The target is toxin ParE1/3/4 from Pseudomonadota, possibly a single domain of it: MILLSPDAVEDVERLRLFLDQHSPVAAQRALASIWRAIERLEEFPDLGMQTEDAELRQIVVRFGASGYIVRYAVLAEARDILITRTAARPARRTSERSQ

The starting binder is a nanobody, numbered sequentially along its chain: QVQLVESGGGSVQAGGSLRLSCVASGDTFSIKNMGWFRQAPGKEREGVAALLKLFGITYYADSVKGRFTVSLDNAKNTVYLQMNSLKPEDTALYYCAAALRYYPKFGPEESIAYWGQGTQVTVSA

A model of the two together, with the target as the first chain:
Amino acid sequence: MILLSPDAVEDVERLRLFLDQHSPVAAQRALASIWRAIERLEEFPDLGMQTEDAELRQIVVRFGASGYIVRYAVLAEARDILITRTAARPARRTSERSQ
Amino acid sequence: QVQLVESGGGSVQAGGSLRLSCVASGDTFSIKNMGWFRQAPGKEREGVAALLKLFGITYYADSVKGRFTVSLDNAKNTVYLQMNSLKPEDTALYYCAAALRYYPKFGPEESIAYWGQGTQVTVSA
């Protein structure tokens, strides 16, 4: 089962509103990519990389030149997936800015 | 509490079209998924189409892909099922369903929090 925290719901709503202002078509496709990646976590709960918090994992969802980060926990009981945050990936790391 | 009221069922010739409507009322902000199930005589109830409200994602049973379209009108709290190119095999009692949690695809029937009473669709050869 997939659960979204209140923060994760708010994150997705903000992302949709932001993307809709630019392109409703791109917004729909980005949201679909994010959900598809979340859906995969139900089959493969350990797919994400461990974060600094041992109880939290994250995946990177690539969408063209853009990227999104989904943070989640695998709950011990029933191995439910709790989505805790969803955020736009930072555009560049400092070392990549010299490109 | 949420109430679901379906409408738009009826009889149609094969190849025809129907549009089902489901009006949700009450605490509709709690609804995460909405969709349509159907039950043909002598068969188990099956998922037909589902919509995740937050993501705007739709799912369809393979038997209806390309013929049926689910959509949502948030202003009216109404989910629609546009059914085109209807076949006799689509004859069933169609139920509107609402879930309070996110599930891939249709989710199990146990995850459905609210059901409509159903609307009959009959497709004659």
């Amino acid at each position: 089962m997939i659960l979204l925290s209140p923060d994760a719901v708010e994150d997705v709503e903000r992302l949709r509103l932001f993307l809709d202002q630019h392109s409703p078509v791109a917004a729909q496709r980005a949201l679909a990519s994010i959900w598809r990646a979340i859906e995969r976590l139900e089959e493969f709960p350990d797919l994400g990389m461990q974060t600094e918090d041992a109880e939290l994992r994250q995946i990177v969802v690539r969408f063209g030149a853009s990227g999104y980060i989904v943070r989640y926990a695998v709950l011990a009981e029933a191995r439910d997936i709790l989505i805790t945050r969803t955020a736009a990936r930072p555009a560049r790391r400092t070392s990549e800015r010299s490109q | 509490q949420v109430q679901l009221v379906e409408s738009g069922g009826g009889s149609v010739q094969a190849g025809g079209s129907l549009r089902l409507s489901c009006v949700a009322s009450g605490d509709t902000f709690s609804i995460k998924n909405m969709g349509w199930f159907r039950q043909a005589p002598g068969k188990e109830r099956e998922g037909v189409a589902a919509l995740l409200k937050l993501f705007g994602i739709t799912y369809y049973a393979d038997s209806v892909k390309g013929r049926f379209t689910v959509s949502l009108d948030n202003a009216k709290n109404t989910v629609y099922l546009q059914m085109n190119s209807l076949k006799p095999e689509d004859t069933a009692l169609y139920y509107c369903a609402a879930a309070l949690r996110y599930y891939p695809k249709f989710g199990p029937e146990e995850s459905i929090a609210y059901w409509g009473q159903g609307t009959q669709v009959t497709v004659s050869a």

All structures and binding changes here are computed predictions, not measurements.

Does changing the binder's tyrosine 102 to glutamate, in CDR3, compromise predicted binding?

Result: No, it about matches the starting design, which remains the parent sequence for the next mutant. Tyr102 lies against the target's Leu4 and Trp35, while glutamate keeps only Leu4. The ring's contact with Trp35 appears dispensable here.

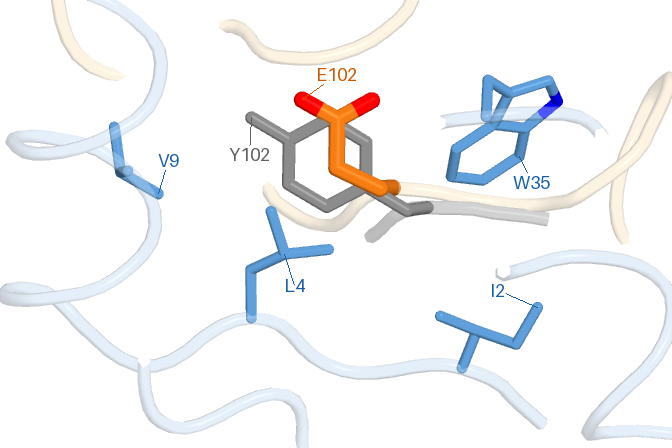
Tyrosine 102 to glutamate near the target's Ile2, Leu4, Val9 and Trp35, with the old side chain gray, the new one orange and target residues blue. Dashes in these pictures mark polar contacts in a single prediction; the text goes by what most predictions agree on, which may be fewer bonds.

Does editing tyrosine 103 to threonine, also in CDR3, do anything to binding?

Result: Yes, it is predicted to strengthen it, and this mutant becomes the parent sequence. Tyr103 rests on the target's Met1, whereas threonine only grazes the target's Trp35. Next door, the binder's Tyr102 gains a contact with the target's Ile2, so the smaller side chain may let the loop settle against that strand.

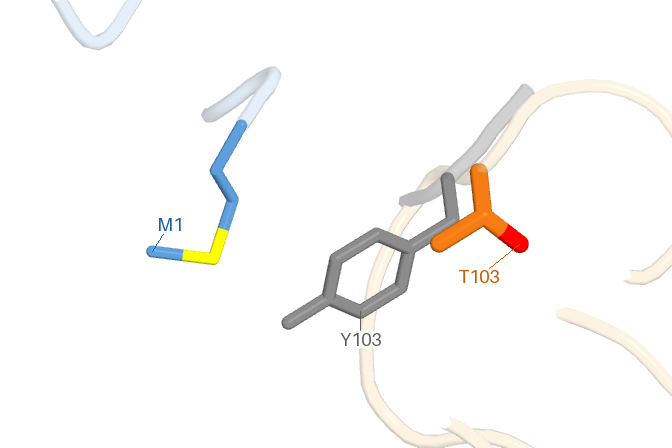
Tyrosine 103 to threonine, with the target's Met1.

In which direction does arginine 101 to tyrosine push binding?

Result: Downward, by prediction, so the edit is dropped. Both side chains at this CDR3 position touch the target's Met1. The losses come elsewhere: the binder's Tyr102 leaves the target's Ile2, and its Leu54 leaves the target's Glu13. Trading a flexible, charged chain for a ring may shift how the binder sits in this parent sequence.

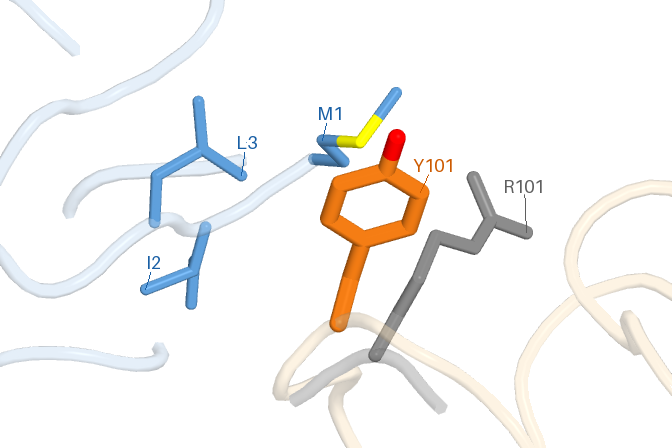
Arginine 101 to tyrosine, beside the target's Met1, Ile2 and Leu3.

Is leucine 54 to valine, in CDR2, likely to make the binder stickier toward the target?

Result: No, it is predicted to be less sticky, and leucine stays. Leu54 covers Val9, Val12 and Glu13 on a target helix and makes a backbone hydrogen bond with the target's Arg16. Valine keeps Val9 and Val12 but loses the rest, and the binder's Pro104 lets go of the target's Glu39. Valine is shorter and branches closer to the backbone, which probably limits its reach along the helix.

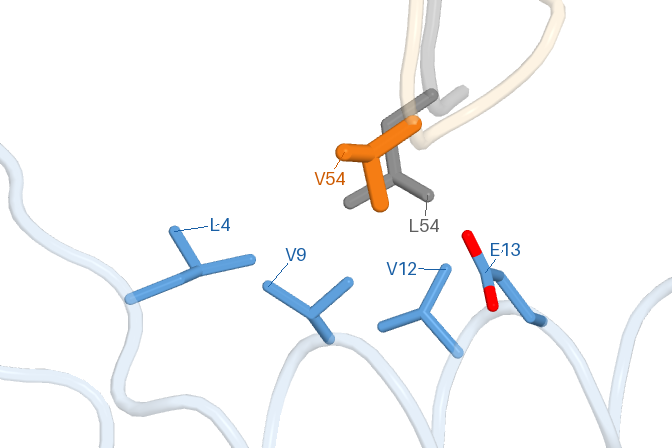
Leucine 54 to valine, with the target's Leu4, Val9, Val12 and Glu13.

Does tyrosine 102 to serine compromise binding relative to the parent sequence?

Result: Yes, predicted binding suffers, and the edit is set aside. Tyr102 spans the target's Ile2, Leu4 and Trp35, while serine merely brushes Ile2 and Leu4. New contacts elsewhere, including a backbone hydrogen bond from the binder's Phe55 to the target's Gln28, do not compensate. Since glutamate is tolerated here, serine's trouble may be its small size more than its polarity.

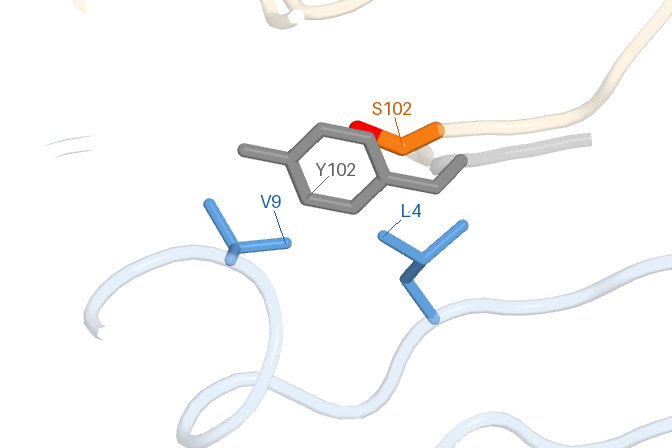
Tyrosine 102 to serine near the target's Leu4 and Val9, with the old binder laid onto the new pose.

Taken together, do tyrosine 59 to histidine, arginine 101 to phenylalanine, tyrosine 102 to valine and proline 104 to threonine do anything to binding?

Result: Not really; the set is predicted to be neutral and is not kept. In CDR2, His59 loses tyrosine's hydrogen bond to the target's Trp35. In CDR3, Phe101 touches the target's Leu3 instead of Met1, Val102 holds only the target's Leu4, and Thr104 trades the target's Glu39 for Ile2 and Trp35. The binder's Phe55 gains a backbone hydrogen bond to the target's Gln28. Gains and losses may cancel, but the individual effects cannot be separated.

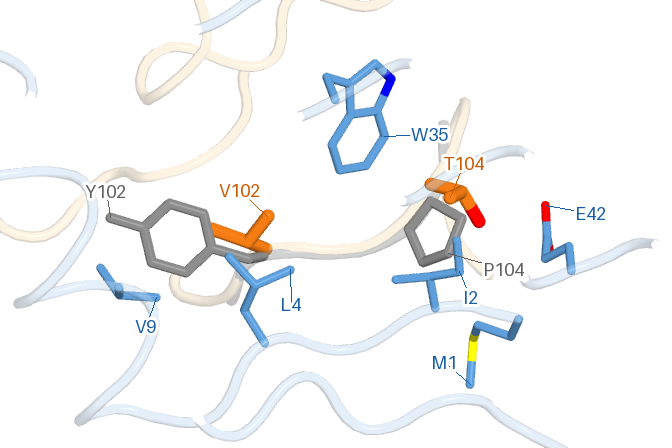
Tyrosine 102 to valine and proline 104 to threonine near the target's Ile2, Leu4, Trp35 and Glu42, with the old binder laid onto the new pose.

Which way does isoleucine 57 to valine, in CDR2, push binding?

Result: Upward, in the prediction, and this mutant becomes the parent sequence. Both residues sit against Ala32 and Trp35 on a target helix, so the contacts alone do not explain the gain. Valine keeps the branched, hydrophobic shape with one carbon fewer, which may fit more comfortably.

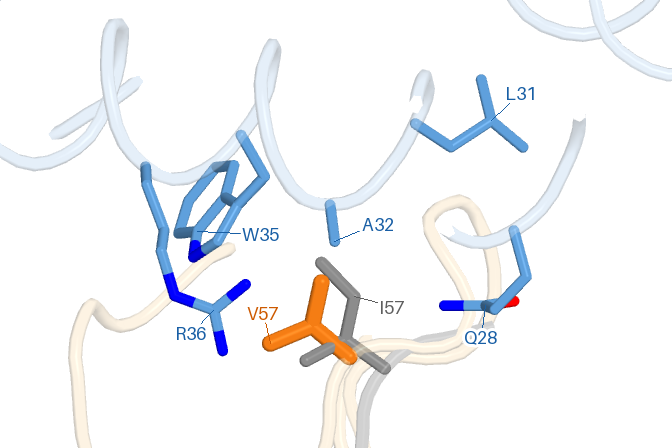
Isoleucine 57 to valine, with the target's Gln28, Leu31, Ala32, Trp35 and Arg36.

Is serine 111 to arginine, in CDR3, likely to make the binder stickier?

Result: No, predicted binding is about unchanged, and the parent sequence keeps serine. Ser111 has no lasting contact with the target, while arginine reaches the target's Glu42 and forms a salt bridge. Such pairs often gain little overall, because both charges must give up some of their surrounding water.

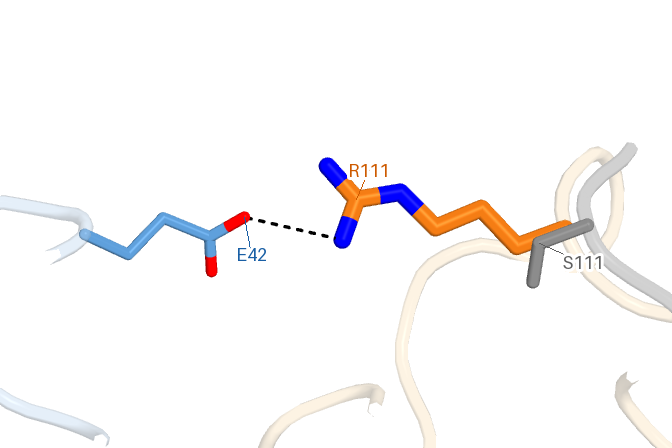
Serine 111 to arginine, with the target's Glu42.

Does the CDR2 combination of leucine 54 to glutamate, phenylalanine 55 to methionine and glycine 56 to arginine compromise binding?

Result: Yes, severely by prediction, and the mutant is discarded. It cannot be placed reliably on the target, so its contacts are unknown. In the parent sequence, Leu54 covers the target's Val9 and Val12, Phe55 nestles among the target's Leu4, Val12, Trp35 and Ile38, and Gly56 skims the target's Arg16 and Gln28. Adding charges and removing a ring plausibly spoils this largely hydrophobic fit, though no single edit can be blamed.

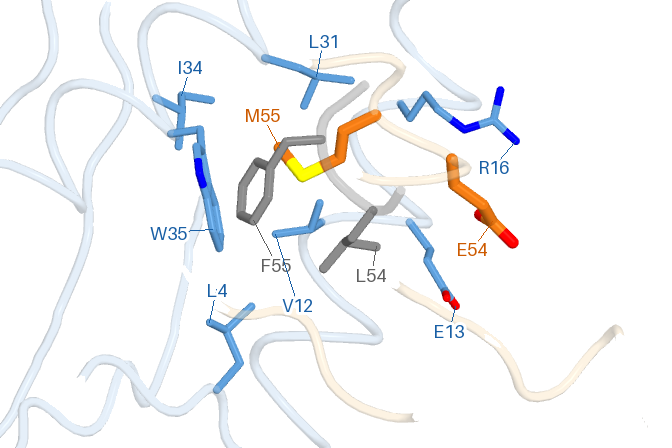
Phenylalanine 55 to methionine and leucine 54 to glutamate, with the target's Leu4, Val12, Glu13, Arg16 and Trp35.

Does phenylalanine 55 to isoleucine, on its own, do anything to binding?

Result: Yes, it is predicted to weaken it drastically, and phenylalanine stays. Again no dependable binding arrangement emerges. Phe55 bridges the target's strand at Leu4 and its helices at Val12, Trp35 and Ile38. Isoleucine is also hydrophobic, so the site appears to need the size and flat shape of the ring.

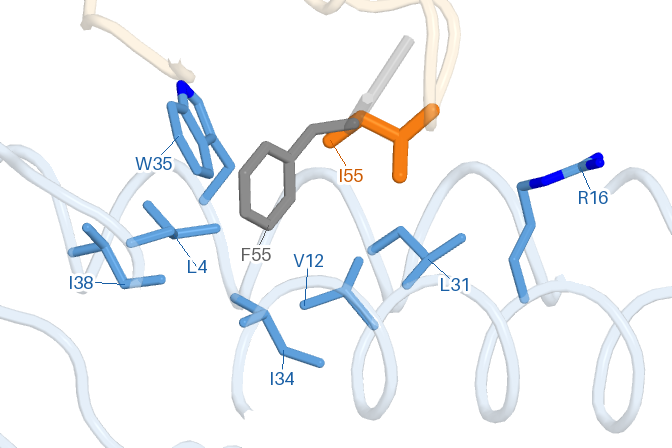
Phenylalanine 55 to isoleucine, among the target's Leu4, Val12, Leu31, Trp35 and Ile38.

In which direction do leucine 54 to glutamate, phenylalanine 55 to tyrosine and tyrosine 59 to alanine push binding?

Result: Steeply downward, as modelled, and none of them is kept. The mutant's position on the target is too uncertain to read contacts from. Glutamate brings a charge to the spot beside the target's Val9 and Val12, and Tyr55 adds a hydroxyl to a ring with hydrophobic surroundings. Alanine cannot make Tyr59's hydrogen bonds to the target's Trp35 and Glu39. Any of these could contribute.

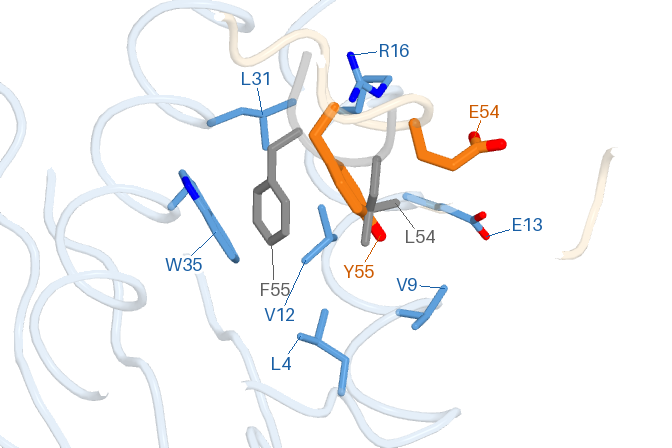
Phenylalanine 55 to tyrosine and leucine 54 to glutamate near the target's Val9, Val12, Glu13 and Trp35, with the mutant laid onto the earlier design's pose.

Are phenylalanine 55 to leucine, valine 57 to isoleucine, tyrosine 59 to threonine and threonine 103 to isoleucine likely to make the binder stickier?

Result: No, it is predicted to be far less sticky, and the parent sequence stands. This mutant also lacks a trustworthy placement. All the replaced residues touch the target's Trp35, Thr103 only lightly, so much of that residue's surroundings changes at once. Losing Phe55 is a natural suspect, given the isoleucine mutant, but leucine is not tested there alone.

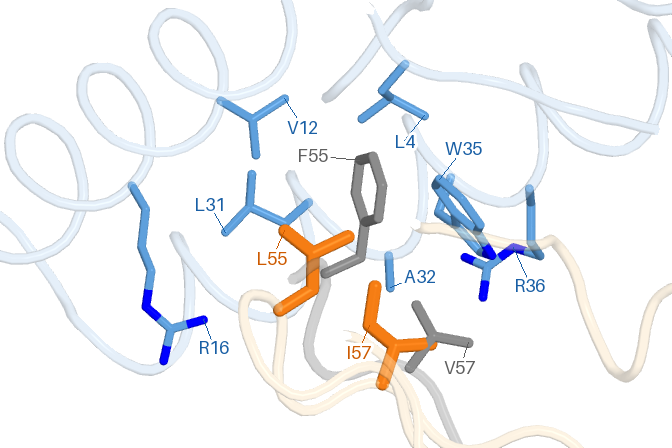
Phenylalanine 55 to leucine and valine 57 to isoleucine, with the target's Leu4, Val12, Ala32 and Trp35.

Does methionine 34 to leucine, in CDR1, compromise binding?

Result: No, it is predicted to match the parent sequence, which stays as it is. Neither residue holds a contact with the target. This position usually points into a nanobody's core, where one medium-sized hydrophobic side chain can often stand in for another.

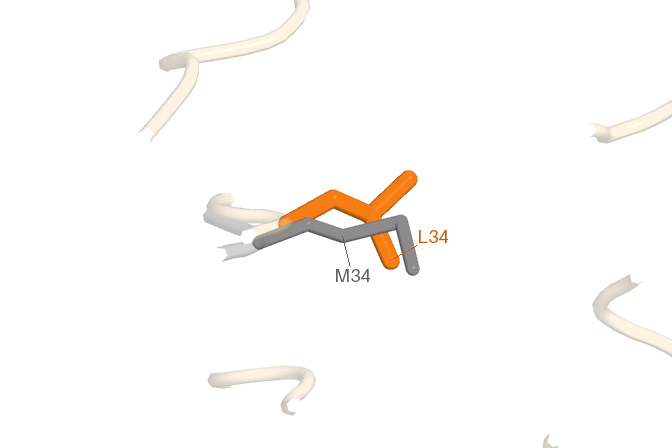
Methionine 34 to leucine, with no target residue near enough to be drawn.

Do lysine 32 to arginine, arginine 101 to tyrosine, tyrosine 102 to glutamate and isoleucine 112 to tyrosine together do anything to binding?

Result: Yes, they are predicted to strengthen it, and all four enter the parent sequence. In CDR1, Arg32 lightly touches the target's Val9, where lysine had no contact. In CDR3, Tyr101 loses arginine's contact with the target's Met1, Glu102 keeps the target's Trp35 but not Ile2 or Leu4, and position 112 stays clear of the target. These contacts do not account for the gain. Tyr101 alone was unfavorable earlier and Glu102 neutral, so their effects may depend on the surrounding sequence.

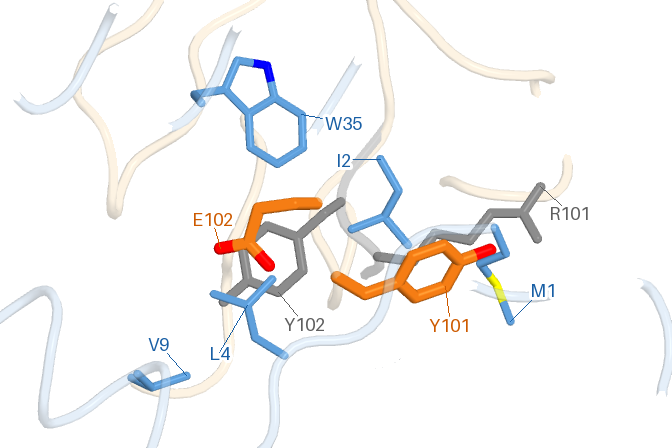
Tyrosine 102 to glutamate and arginine 101 to tyrosine, with the target's Met1, Ile2, Leu4, Val9 and Trp35.

In which direction does reverting glutamate 102 to tyrosine push binding?

Result: Downward, by prediction, so glutamate stays. Glu102 touches only the target's Trp35. Tyrosine keeps that, adds the target's Leu4 and forms a backbone-to-backbone hydrogen bond with the target's Ile2, yet fares worse. The contacts do not explain this, but the reversal shows that this parent sequence favors glutamate. One untested possibility is that its charge complements the binder's new Arg32.

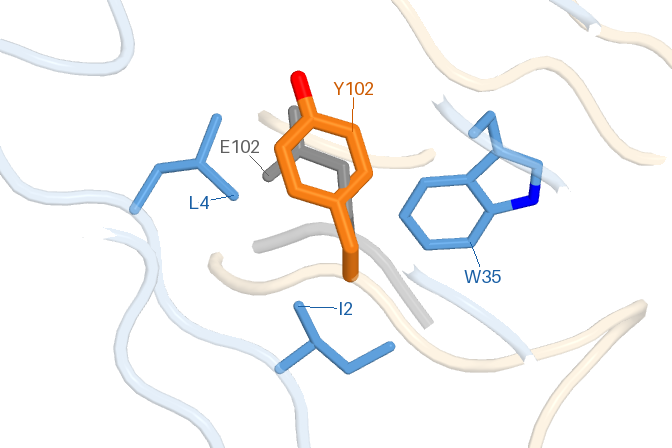
Glutamate 102 to tyrosine, with the target's Ile2, Leu4 and Trp35.

Is tyrosine 59 to lysine likely to make the binder stickier?

Result: No, it is expected to be less sticky, and the edit is dropped. Tyr59 hydrogen-bonds to the target's Trp35 and Glu39. Lysine forms a salt bridge with Glu39 but loses Trp35. A rigid ring that presents a hydroxyl to both may serve better than a flexible charged chain, although the earlier histidine combination suggests that changes here can be absorbed.

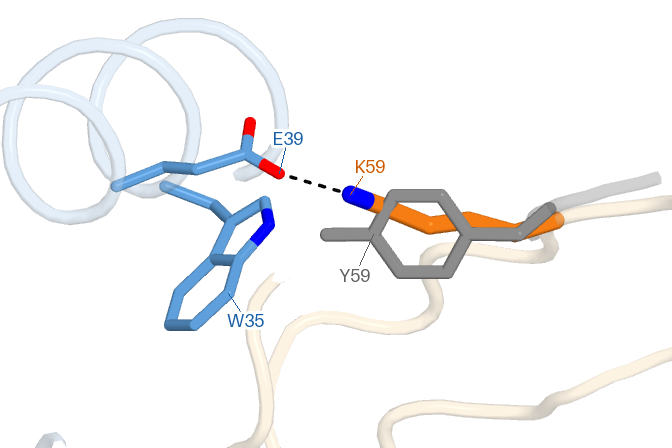
Tyrosine 59 to lysine, with the target's Trp35 and Glu39.

Do asparagine 33 to methionine, methionine 34 to leucine and serine 111 to arginine compromise binding?

Result: No, they are a predicted improvement, and the mutant becomes the parent sequence. The two CDR1 positions make no persistent target contact before or after. Arg111 now lies against the target's Met1, instead of pairing with Glu42 as it did earlier. Leu34 and Arg111 were each neutral in a previous parent sequence and Met33 is never tried alone, so the credit belongs to the set.

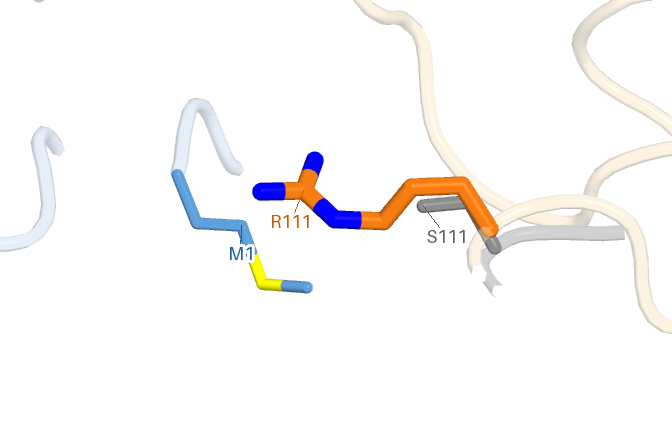
Serine 111 to arginine, with the target's Met1.

Does the binder's arginine 32 to glutamine do anything to binding?

Result: Yes, it is predicted to weaken it greatly, and arginine stays. Arg32 only skims the target's Leu4 and Val9, and glutamine loses even that. Such light contacts hardly explain so large a drop. Lysine served here in earlier designs, so a long, positively charged side chain may matter, perhaps by organizing the binder's own loops.

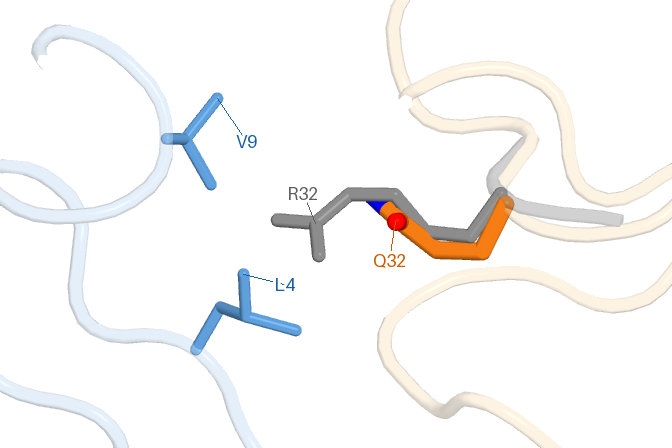
The binder's arginine 32 to glutamine, with the target's Leu4 and Val9.

In which direction does valine 57 to proline push binding?

Result: Downward, in the prediction, and valine is retained. Proline still meets the target's Ala32 and Trp35, but the binder's neighboring Gly56 loses its backbone hydrogen bond to the target's Gln28. Proline's ring restricts the backbone and may bend CDR2 away from that partner.

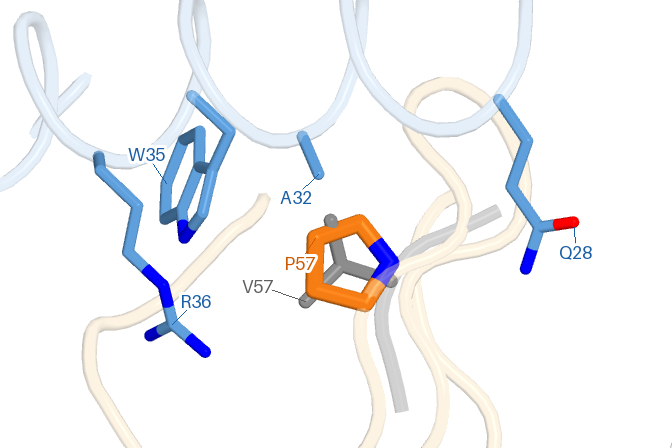
Valine 57 to proline, with the target's Gln28, Ala32, Trp35 and Arg36.

The best design overall carries Arg32, Met33, Leu34, Val57, Tyr101, Glu102, Thr103, Arg111 and Tyr112 in place of the starting residues. It has a confidently modelled interface and is predicted to bind far better than the starting nanobody.

Its sequence is: QVQLVESGGGSVQAGGSLRLSCVASGDTFSIRMLGWFRQAPGKEREGVAALLKLFGVTYYADSVKGRFTVSLDNAKNTVYLQMNSLKPEDTALYYCAAALYETPKFGPEERYAYWGQGTQVTVSA

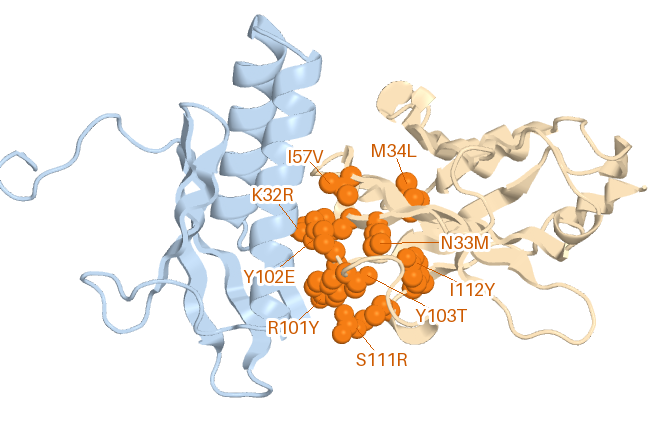
The whole final complex, with the target pale blue, the binder pale orange and side chains that differ from the start as orange spheres.

The predictions favor a binder whose CDR2 fits closely over the target's hydrophobic surface. Phe55 is the clearest requirement, setting a plain aromatic ring among the target's Leu4, Val12, Trp35 and Ile38. Leu54 supplies hydrophobic reach along the target's Val9, Val12 and Glu13, and compact Val57 suits the target's Ala32 and Trp35. The binder's Leu52 also rests on Trp35, and Tyr59 hydrogen-bonds to both Trp35 and Glu39. The backbones of Leu54 and Gly56 bond to the target's Arg16 and Gln28, respectively.

In CDR3, the predictions favor small Thr103 over tyrosine and, in the later sequence, glutamate at 102 against the target's Trp35. Tyr101 and Arg111 cover the target's Met1, with Tyr101 also reaching Leu3, while Pro104 meets the target's Ile2, Glu39 and Glu42. These choices seem more dependent on context. In CDR1, arginine is strongly preferred to glutamine at binder position 32, despite its faint contact.

The predictions argue against replacing Phe55, shortening Leu54, or placing proline at 57, lysine at 59 or serine at 102. They also give little reason to chase salt bridges to the target's Glu39 or Glu42, since neither improves computed binding on its own.